The target was an aminotransferase class I/II-fold pyridoxal phosphate-dependent enzyme from Pseudomonadota.

Target sequence: MIATRTTLSQQLTALGFEVLPSAANFIFVRHPAHDAASLAAELRAHSIIVRHFRQPRIEQYLRISIGSDAECAALVQVLTERVGA

Starting minibinder sequence: GIPHDADRQMVFFQLVVKENPGISIKDAARELLKRLIEVEGASEDLSLSDVEKVVRALEKATGRKKLRN

Modelled complex:
Amino acid sequence: MIATRTTLSQQLTALGFEVLPSAANFIFVRHPAHDAASLAAELRAHSIIVRHFRQPRIEQYLRISIGSDAECAALVQVLTERVGA
Amino acid sequence: GIPHDADRQMVFFQLVVKENPGISIKDAARELLKRLIEVEGASEDLSLSDVEKVVRALEKATGRKKLRN
């Protein structure tokens, strides 16, 4: 889990995400150029569920649960195509 | 009691610390409580010491250095 969390955080940072510090089995992320609700909808379209907040000040953060390496890779692939292209 | 949505607590806590480098535990607890009241409503039973305990738990969960007293 720690190596997976570190790898996921590094990959998302490379895509321009802000990744908040975590010692848990989840991370909170935001992208300054992409709306969180839109990203969550894209992930959901690929059967990847993340939590999106509706409250002011935190509405652009997503909660991403850290699963297997394969699940994390699938999430990164979707986000790479959405924000990296 | 303290609102049970730990995800909101953690995101708000991290924003408080990010926006206020060097903030004390007491000031962070005050800010966290303020932000939670704004989105979840006031609880007249919340004490600052209870919120400080929540902040200490959030420090651990995020791996952040303990805030100064």

All structures and binding outcomes described here are computational predictions, and none was measured.

The first mutant carried Gln14Asn, and its modelled interaction was much weaker than that of the starting design, which remained the running best. In the binder's first helix, Gln14 had rested against target Leu20 and hydrogen-bonded to the backbone of target Pro21. Asparagine offers the same amide on a shorter stalk, but the mutant had no reliable bound structure to show whether reach was the difficulty.

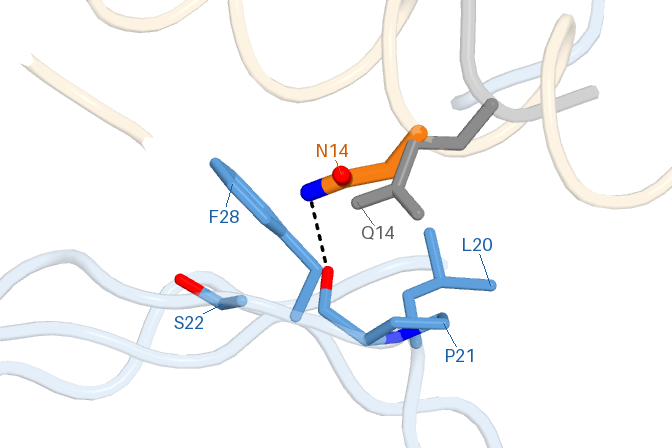
Gln14Asn is shown with the old side chain in gray, the new one in orange, and target Leu20, Pro21, Ser22 and Phe28 in blue. Dashes in these pictures mark polar contacts in a single prediction; the discussion ignores those that don't recur across predictions.

Pairing Ala6Lys with Gln14Asn was predicted to stabilize the complex greatly, and both swaps entered the running best. Here Asn14 kept the contact with target Leu20 and the hydrogen bond to target Pro21, so the shorter amide could reach after all. Only Lys6 distinguished this mutant from the previous one, yet neither alanine nor lysine at that position touched the target consistently. The lysine therefore mattered when Asn14 was present, for reasons the contacts did not reveal.

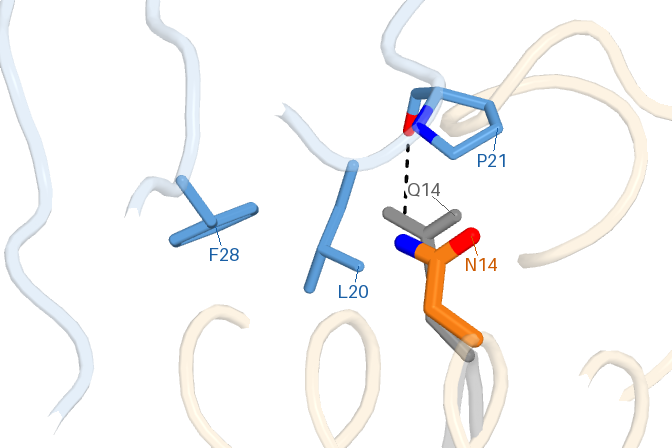
Gln14Asn is shown beside target Leu20, Pro21 and Phe28.

With Arg35Ala and Ala61Arg, the modelled interaction became much weaker than in the running best, and neither swap was kept. Binder Arg35, in the second helix, had lain near the like charge of target Arg57, while Ala61, in the third, had formed a backbone-to-backbone hydrogen bond with target Ala23. No dependable binding geometry emerged. A bulky arginine may have obstructed that close approach of main chains, outweighing any relief of repulsion, although the swaps were not tested separately.

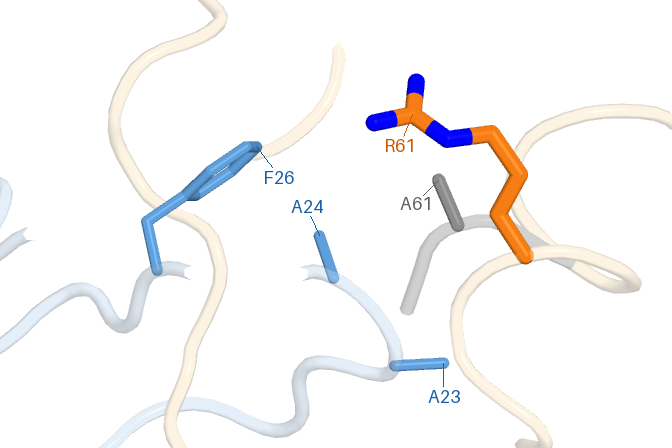
Ala61Arg is overlaid on the earlier design's pose, near target Ala23, Ala24 and Phe26.

Asp7Ser, in the first helix, was predicted to destabilize the complex severely and was discarded. Binder Asp7 had formed salt bridges with target Arg51 and Arg63 and nestled against target Phe28 and Phe53. Serine is neutral and shorter, and the mutant could not be placed on the target with confidence. Since this swap came alone, it suggested that a carboxylate facing these arginines was an important anchor.

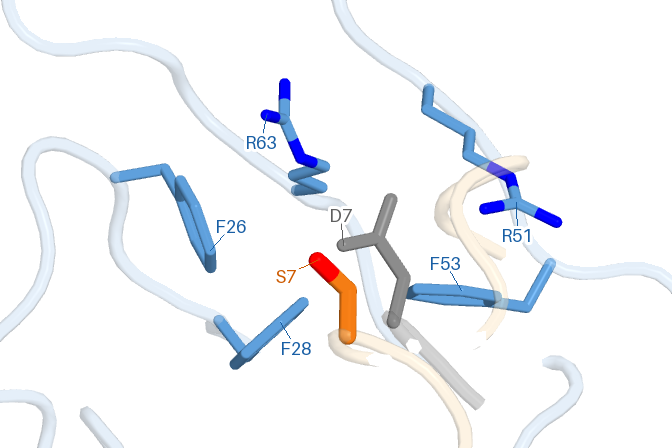
Asp7Ser is overlaid on the earlier design's pose, among target Phe26, Phe28, Arg51, Phe53 and Arg63.

Ile37Arg and Lys60Arg together made the modelled interaction stronger, and this mutant became the running best. Position 37, in the second helix, had no persistent target contact before or after, and position 60, in the third, only grazed target Ala23 with either side chain. Elsewhere, binder Arg8 no longer lay close to target Arg51. That may have eased some repulsion, but the direct contacts offered no explanation, and neither swap could be credited alone.

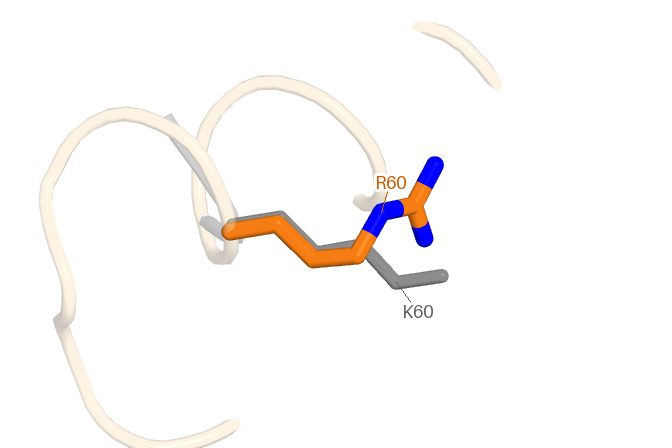
Lys60Arg is shown with no target residue close enough to be drawn.

Arg64Gly left the modelled interaction much weaker and was not retained. Binder Arg64, in the loop after the third helix, had leaned on target Pro21, whereas glycine made no lasting contact. The hydrocarbon stretch of an arginine can cover a proline ring, so the swap probably cost useful packing and may also have loosened the loop. Binder Asp5 gained a salt bridge to target Arg51, but binder Arg8 also returned to the vicinity of that positive charge.

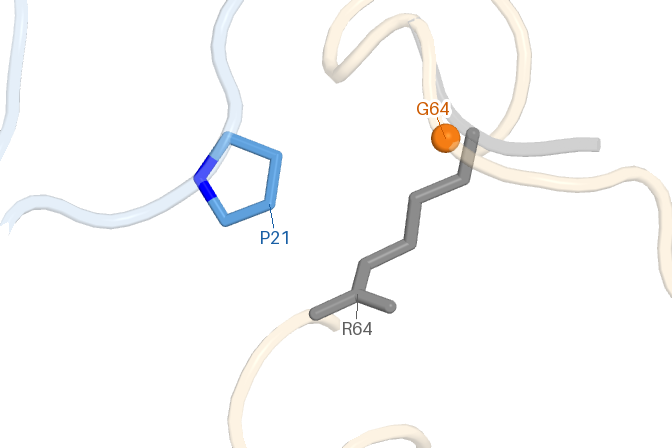
Arg64Gly is shown next to target Pro21.

The mutant combining Leu15Phe and Glu31Arg was predicted to destabilize the complex greatly, so the running best stood. Leu15, in the first helix, had fitted against target Tyr61, and Glu31, in the second, had just brushed target Arg57. No trustworthy bound arrangement was found. A rigid ring might have crowded the tyrosine, or the charge reversal might have repelled the target's arginine.

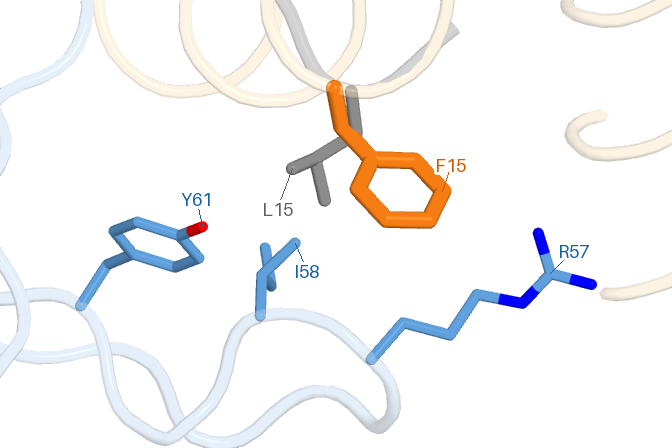
Leu15Phe is overlaid on the earlier design's pose, beside target Arg57, Ile58 and Tyr61.

Phe12Tyr with Ala61Arg gave a much weaker modelled interaction and was set aside. In the first helix, Phe12 had lain against target Arg57 and Ile58, where tyrosine would add a polar hydroxyl. The mutant's placement was uncertain, leaving the fate of the hydrogen bond between binder Ala61 and target Ala23 unknown. Both mutants containing Arg61 had now fared poorly, which cast suspicion on a large side chain there without isolating its effect.

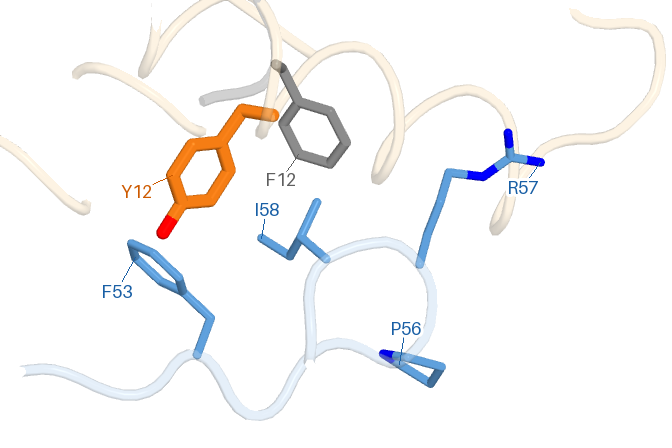
Phe12Tyr is shown with target Phe53, Pro56, Arg57 and Ile58.

A large predicted destabilization followed from Asp5Asn and Leu15Gln, and both were dropped. Binder Asp5, in the loop before the first helix, had no steady partner in the running best of that stage, whereas Leu15 contacted target Tyr61. Setting a polar amide where leucine had met an aromatic ring seemed the likelier cost, although no reliable complex was available to confirm it.

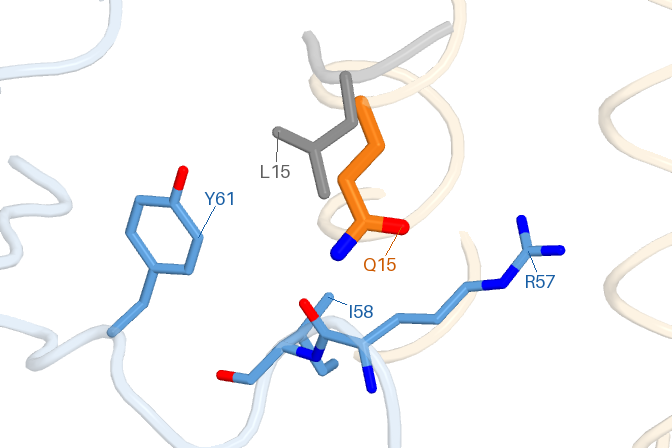
Leu15Gln is overlaid on the earlier design's pose, near target Arg57, Ile58 and Tyr61.

When Arg8Asn was joined by Thr62Met, the modelled interaction weakened sharply, and the running best was unchanged. From the first helix, the long side chain of Arg8 had stretched along target Phe53, Gln55 and Ile58. In the third helix, the backbone of Thr62 had hydrogen-bonded to that of target Ser22. The mutant had no well-defined binding mode. Asparagine may have been too short to cover the same surface, or methionine may have disturbed the meeting of the backbones.

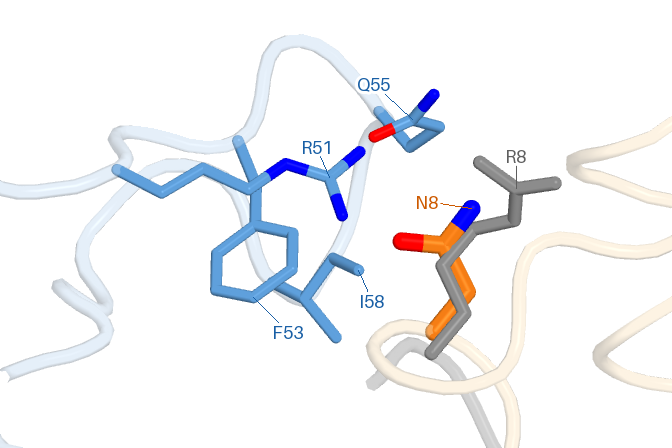
Arg8Asn is shown among target Arg51, Phe53, Gln55 and Ile58.

Leu15Phe and Val39Met were together predicted to destabilize the complex markedly, and neither was carried forward. Binder Leu15 had met target Tyr61, and Val39, in the second helix, had met target Gln55. Both swaps enlarged side chains that already touched the target, so crowding was plausible, but the mutant's position was too uncertain to locate any clash.

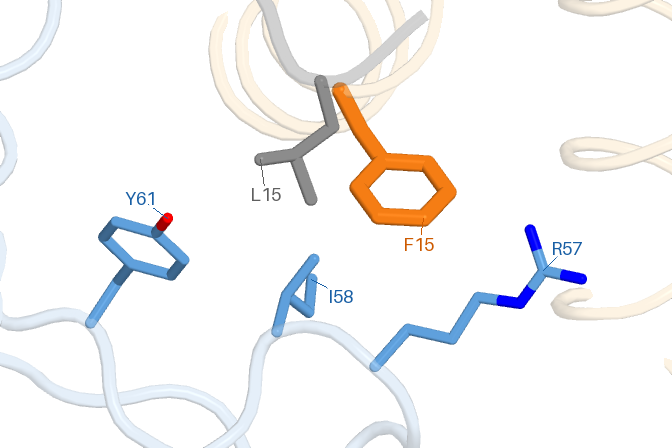
Leu15Phe is superimposed on the earlier design's pose, with target Arg57, Ile58 and Tyr61.

His4Phe strengthened the modelled interaction and was adopted into the running best. Neither residue at this loop position held a steady contact with the target. Nearby, however, binder Asp5 regained its salt bridge with target Arg51, and binder Arg8 gained a hydrogen bond to target Gln55, despite again approaching the like charge of Arg51. The phenylalanine may have acted indirectly, by altering how the loop and the start of the first helix were presented.

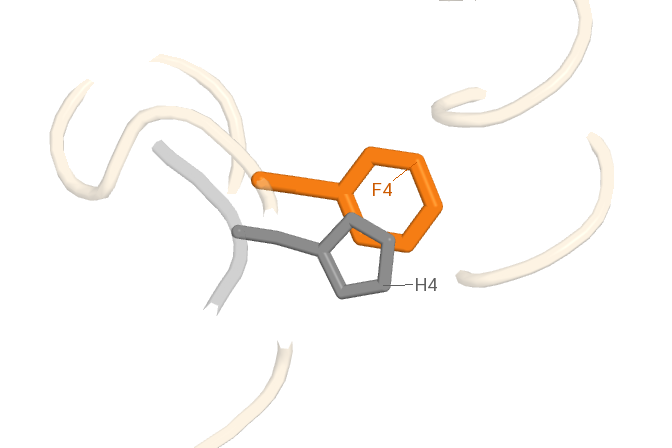
His4Phe is shown with no target residue near enough to appear.

The Phe12Tyr and Asn14His mutant had a much weaker modelled interaction and was not kept. Binder Tyr12 still touched target Ile58, but traded packing against target Arg57 for a hydrogen bond to the backbone of target Pro56. Binder His14 stayed against target Leu20 but lost the hydrogen bond to target Pro21. Binder Met10, Leu15 and Arg35 also lost their packing against target Ser22, Tyr61 and Arg57, respectively. The new hydrogen bond apparently could not repay a looser fit across the interface.

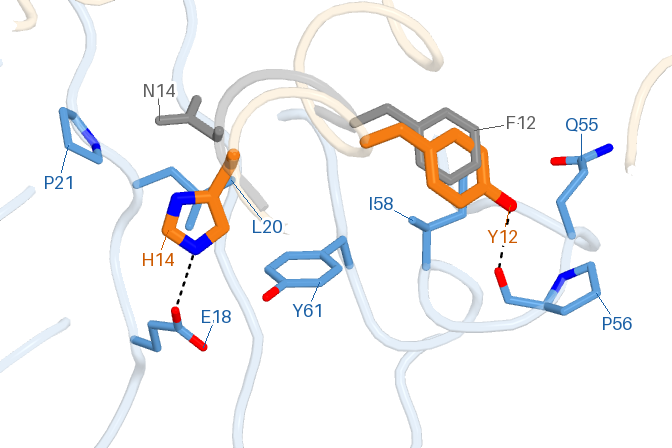
Asn14His and Phe12Tyr are shown with target Glu18, Leu20, Pro21, Gln55, Pro56, Ile58 and Tyr61.

Phe12Leu plus Leu15Met was predicted to destabilize the complex substantially, leaving the running best in place. Binder Leu12 retained the contact with target Ile58 but not that with Arg57. Met15 merely skimmed target Arg57, Ile58 and Tyr61, where leucine had sat firmly against the tyrosine. Both swaps preserved nonpolar character, which suggested that this patch depended on side-chain shape as well as hydrophobicity.

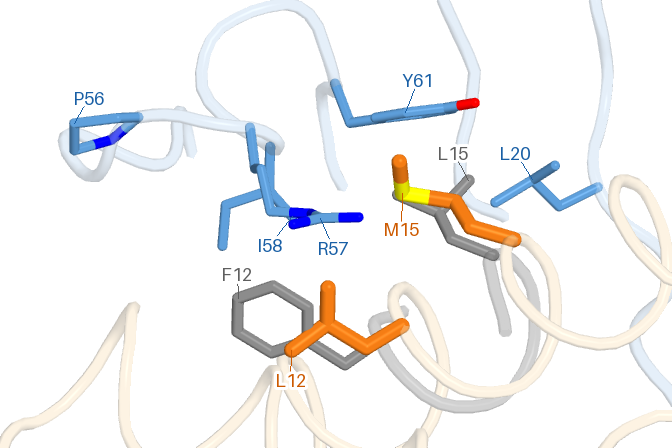
Leu15Met and Phe12Leu are shown beside target Leu20, Pro56, Arg57, Ile58 and Tyr61.

With Met10Val and Phe12Lys, the modelled interaction grew far weaker, and the pair was rejected. Met10, in the first helix, had spread over target Ser22, Phe26 and Phe28, a span that a short, branched valine would struggle to match. Lysine at binder position 12 would replace an aromatic face with a positive charge beside target Arg57. Either change could have accounted for the absence of a convincing bound structure.

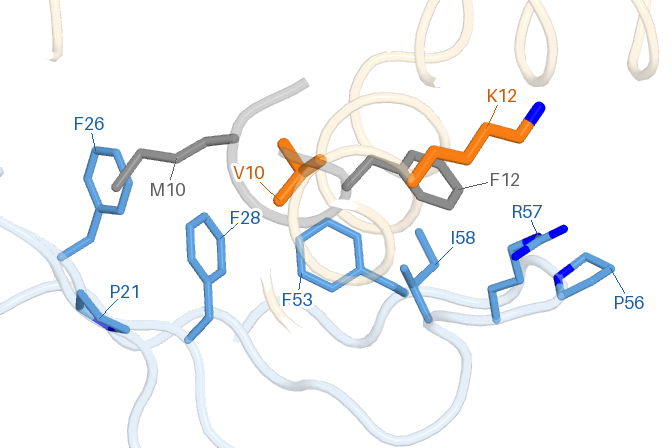
Met10Val and Phe12Lys are overlaid on the earlier design's pose, with target residues including Phe26, Phe28, Arg57 and Ile58.

Asn14Ser combined with Glu38Ala made the modelled interaction weaker, and the running best held. Binder Ser14 still touched target Leu20 but made no hydrogen bond to target Pro21, while Ala38, in the second helix, gave up the salt bridge to target Arg57. Target Ser22 also lost its packing with binder Met10 and its backbone hydrogen bond with binder Thr62. These losses probably contributed, though their cost could not be divided between the swaps.

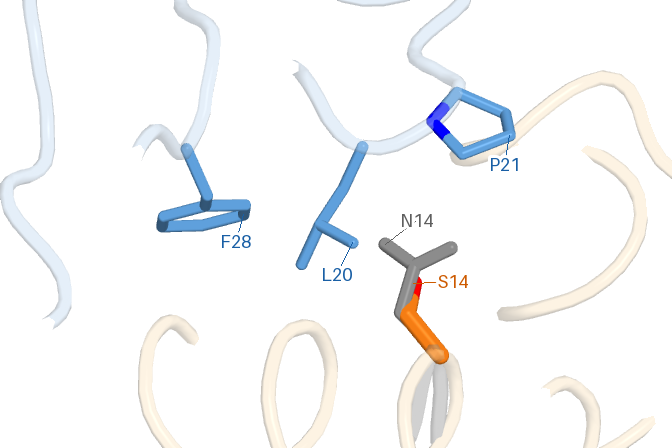
Asn14Ser is shown near target Leu20, Pro21 and Phe28.

Asp5Gln and Phe12Asp were predicted to destabilize the complex heavily and were not taken up. Glutamine removed the charge with which binder Asp5 had paired with target Arg51, and aspartate removed the ring that had covered target Arg57 and Ile58. Although an acid might attract that arginine, it would be a poor neighbor for the isoleucine. No credible bound arrangement emerged to distinguish the effects.

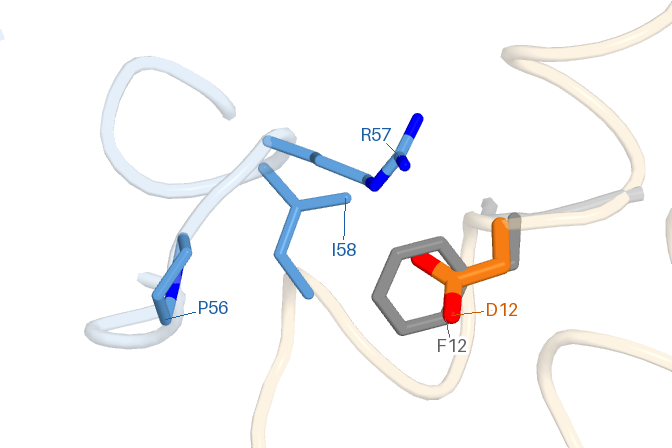
Phe12Asp is overlaid on the earlier design's pose, beside target Pro56, Arg57 and Ile58.

The best design overall carried His4Phe, Ala6Lys, Gln14Asn, Ile37Arg and Lys60Arg. Its interface was confidently predicted, and its modelled interaction was much stronger than that of the starting design.

Final minibinder sequence: GIPFDKDRQMVFFNLVVKENPGISIKDAARELLKRLREVEGASEDLSLSDVEKVVRALERATGRKKLRN

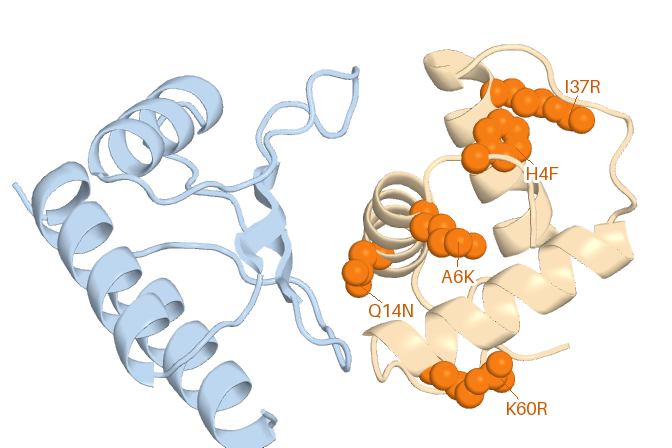
The whole final complex is shown with the target in pale blue, the binder in pale orange, and side chains that differ from the start as orange spheres.

For this target, the predictions favored a binder whose first helix presented a closely fitted nonpolar face: Met10 against target Phe26 and Phe28, Val11 among target Phe28, Phe53, Ile58 and Tyr61, Phe12 against target Arg57 and Ile58, and Leu15 against target Tyr61. Around that face they favored complementary charges, most clearly binder Asp7 opposite target Arg51 and Arg63. Binder Asp5, Glu38 and Lys18 added salt bridges to target Arg51, Arg57 and Glu18, respectively, although Lys18, like Val11, was never varied. Along the target's loop from Pro21 to Ala24, the favored binder offered an amide at position 14, backbone hydrogen bonds from Ala61 and Thr62, and the long side chain of Arg64.

The predictions argued most directly against removing the binder's carboxylate at position 7 or its side chain at position 64. On the less certain evidence of paired swaps, they also disfavored reshaping or adding polarity to positions 12 and 15, shortening positions 8, 10 and 38, and enlarging positions 39, 61 and 62. The predicted gains came in mutants that preserved the chemistry of the central contacts while changing residues with little or no direct contact with the target.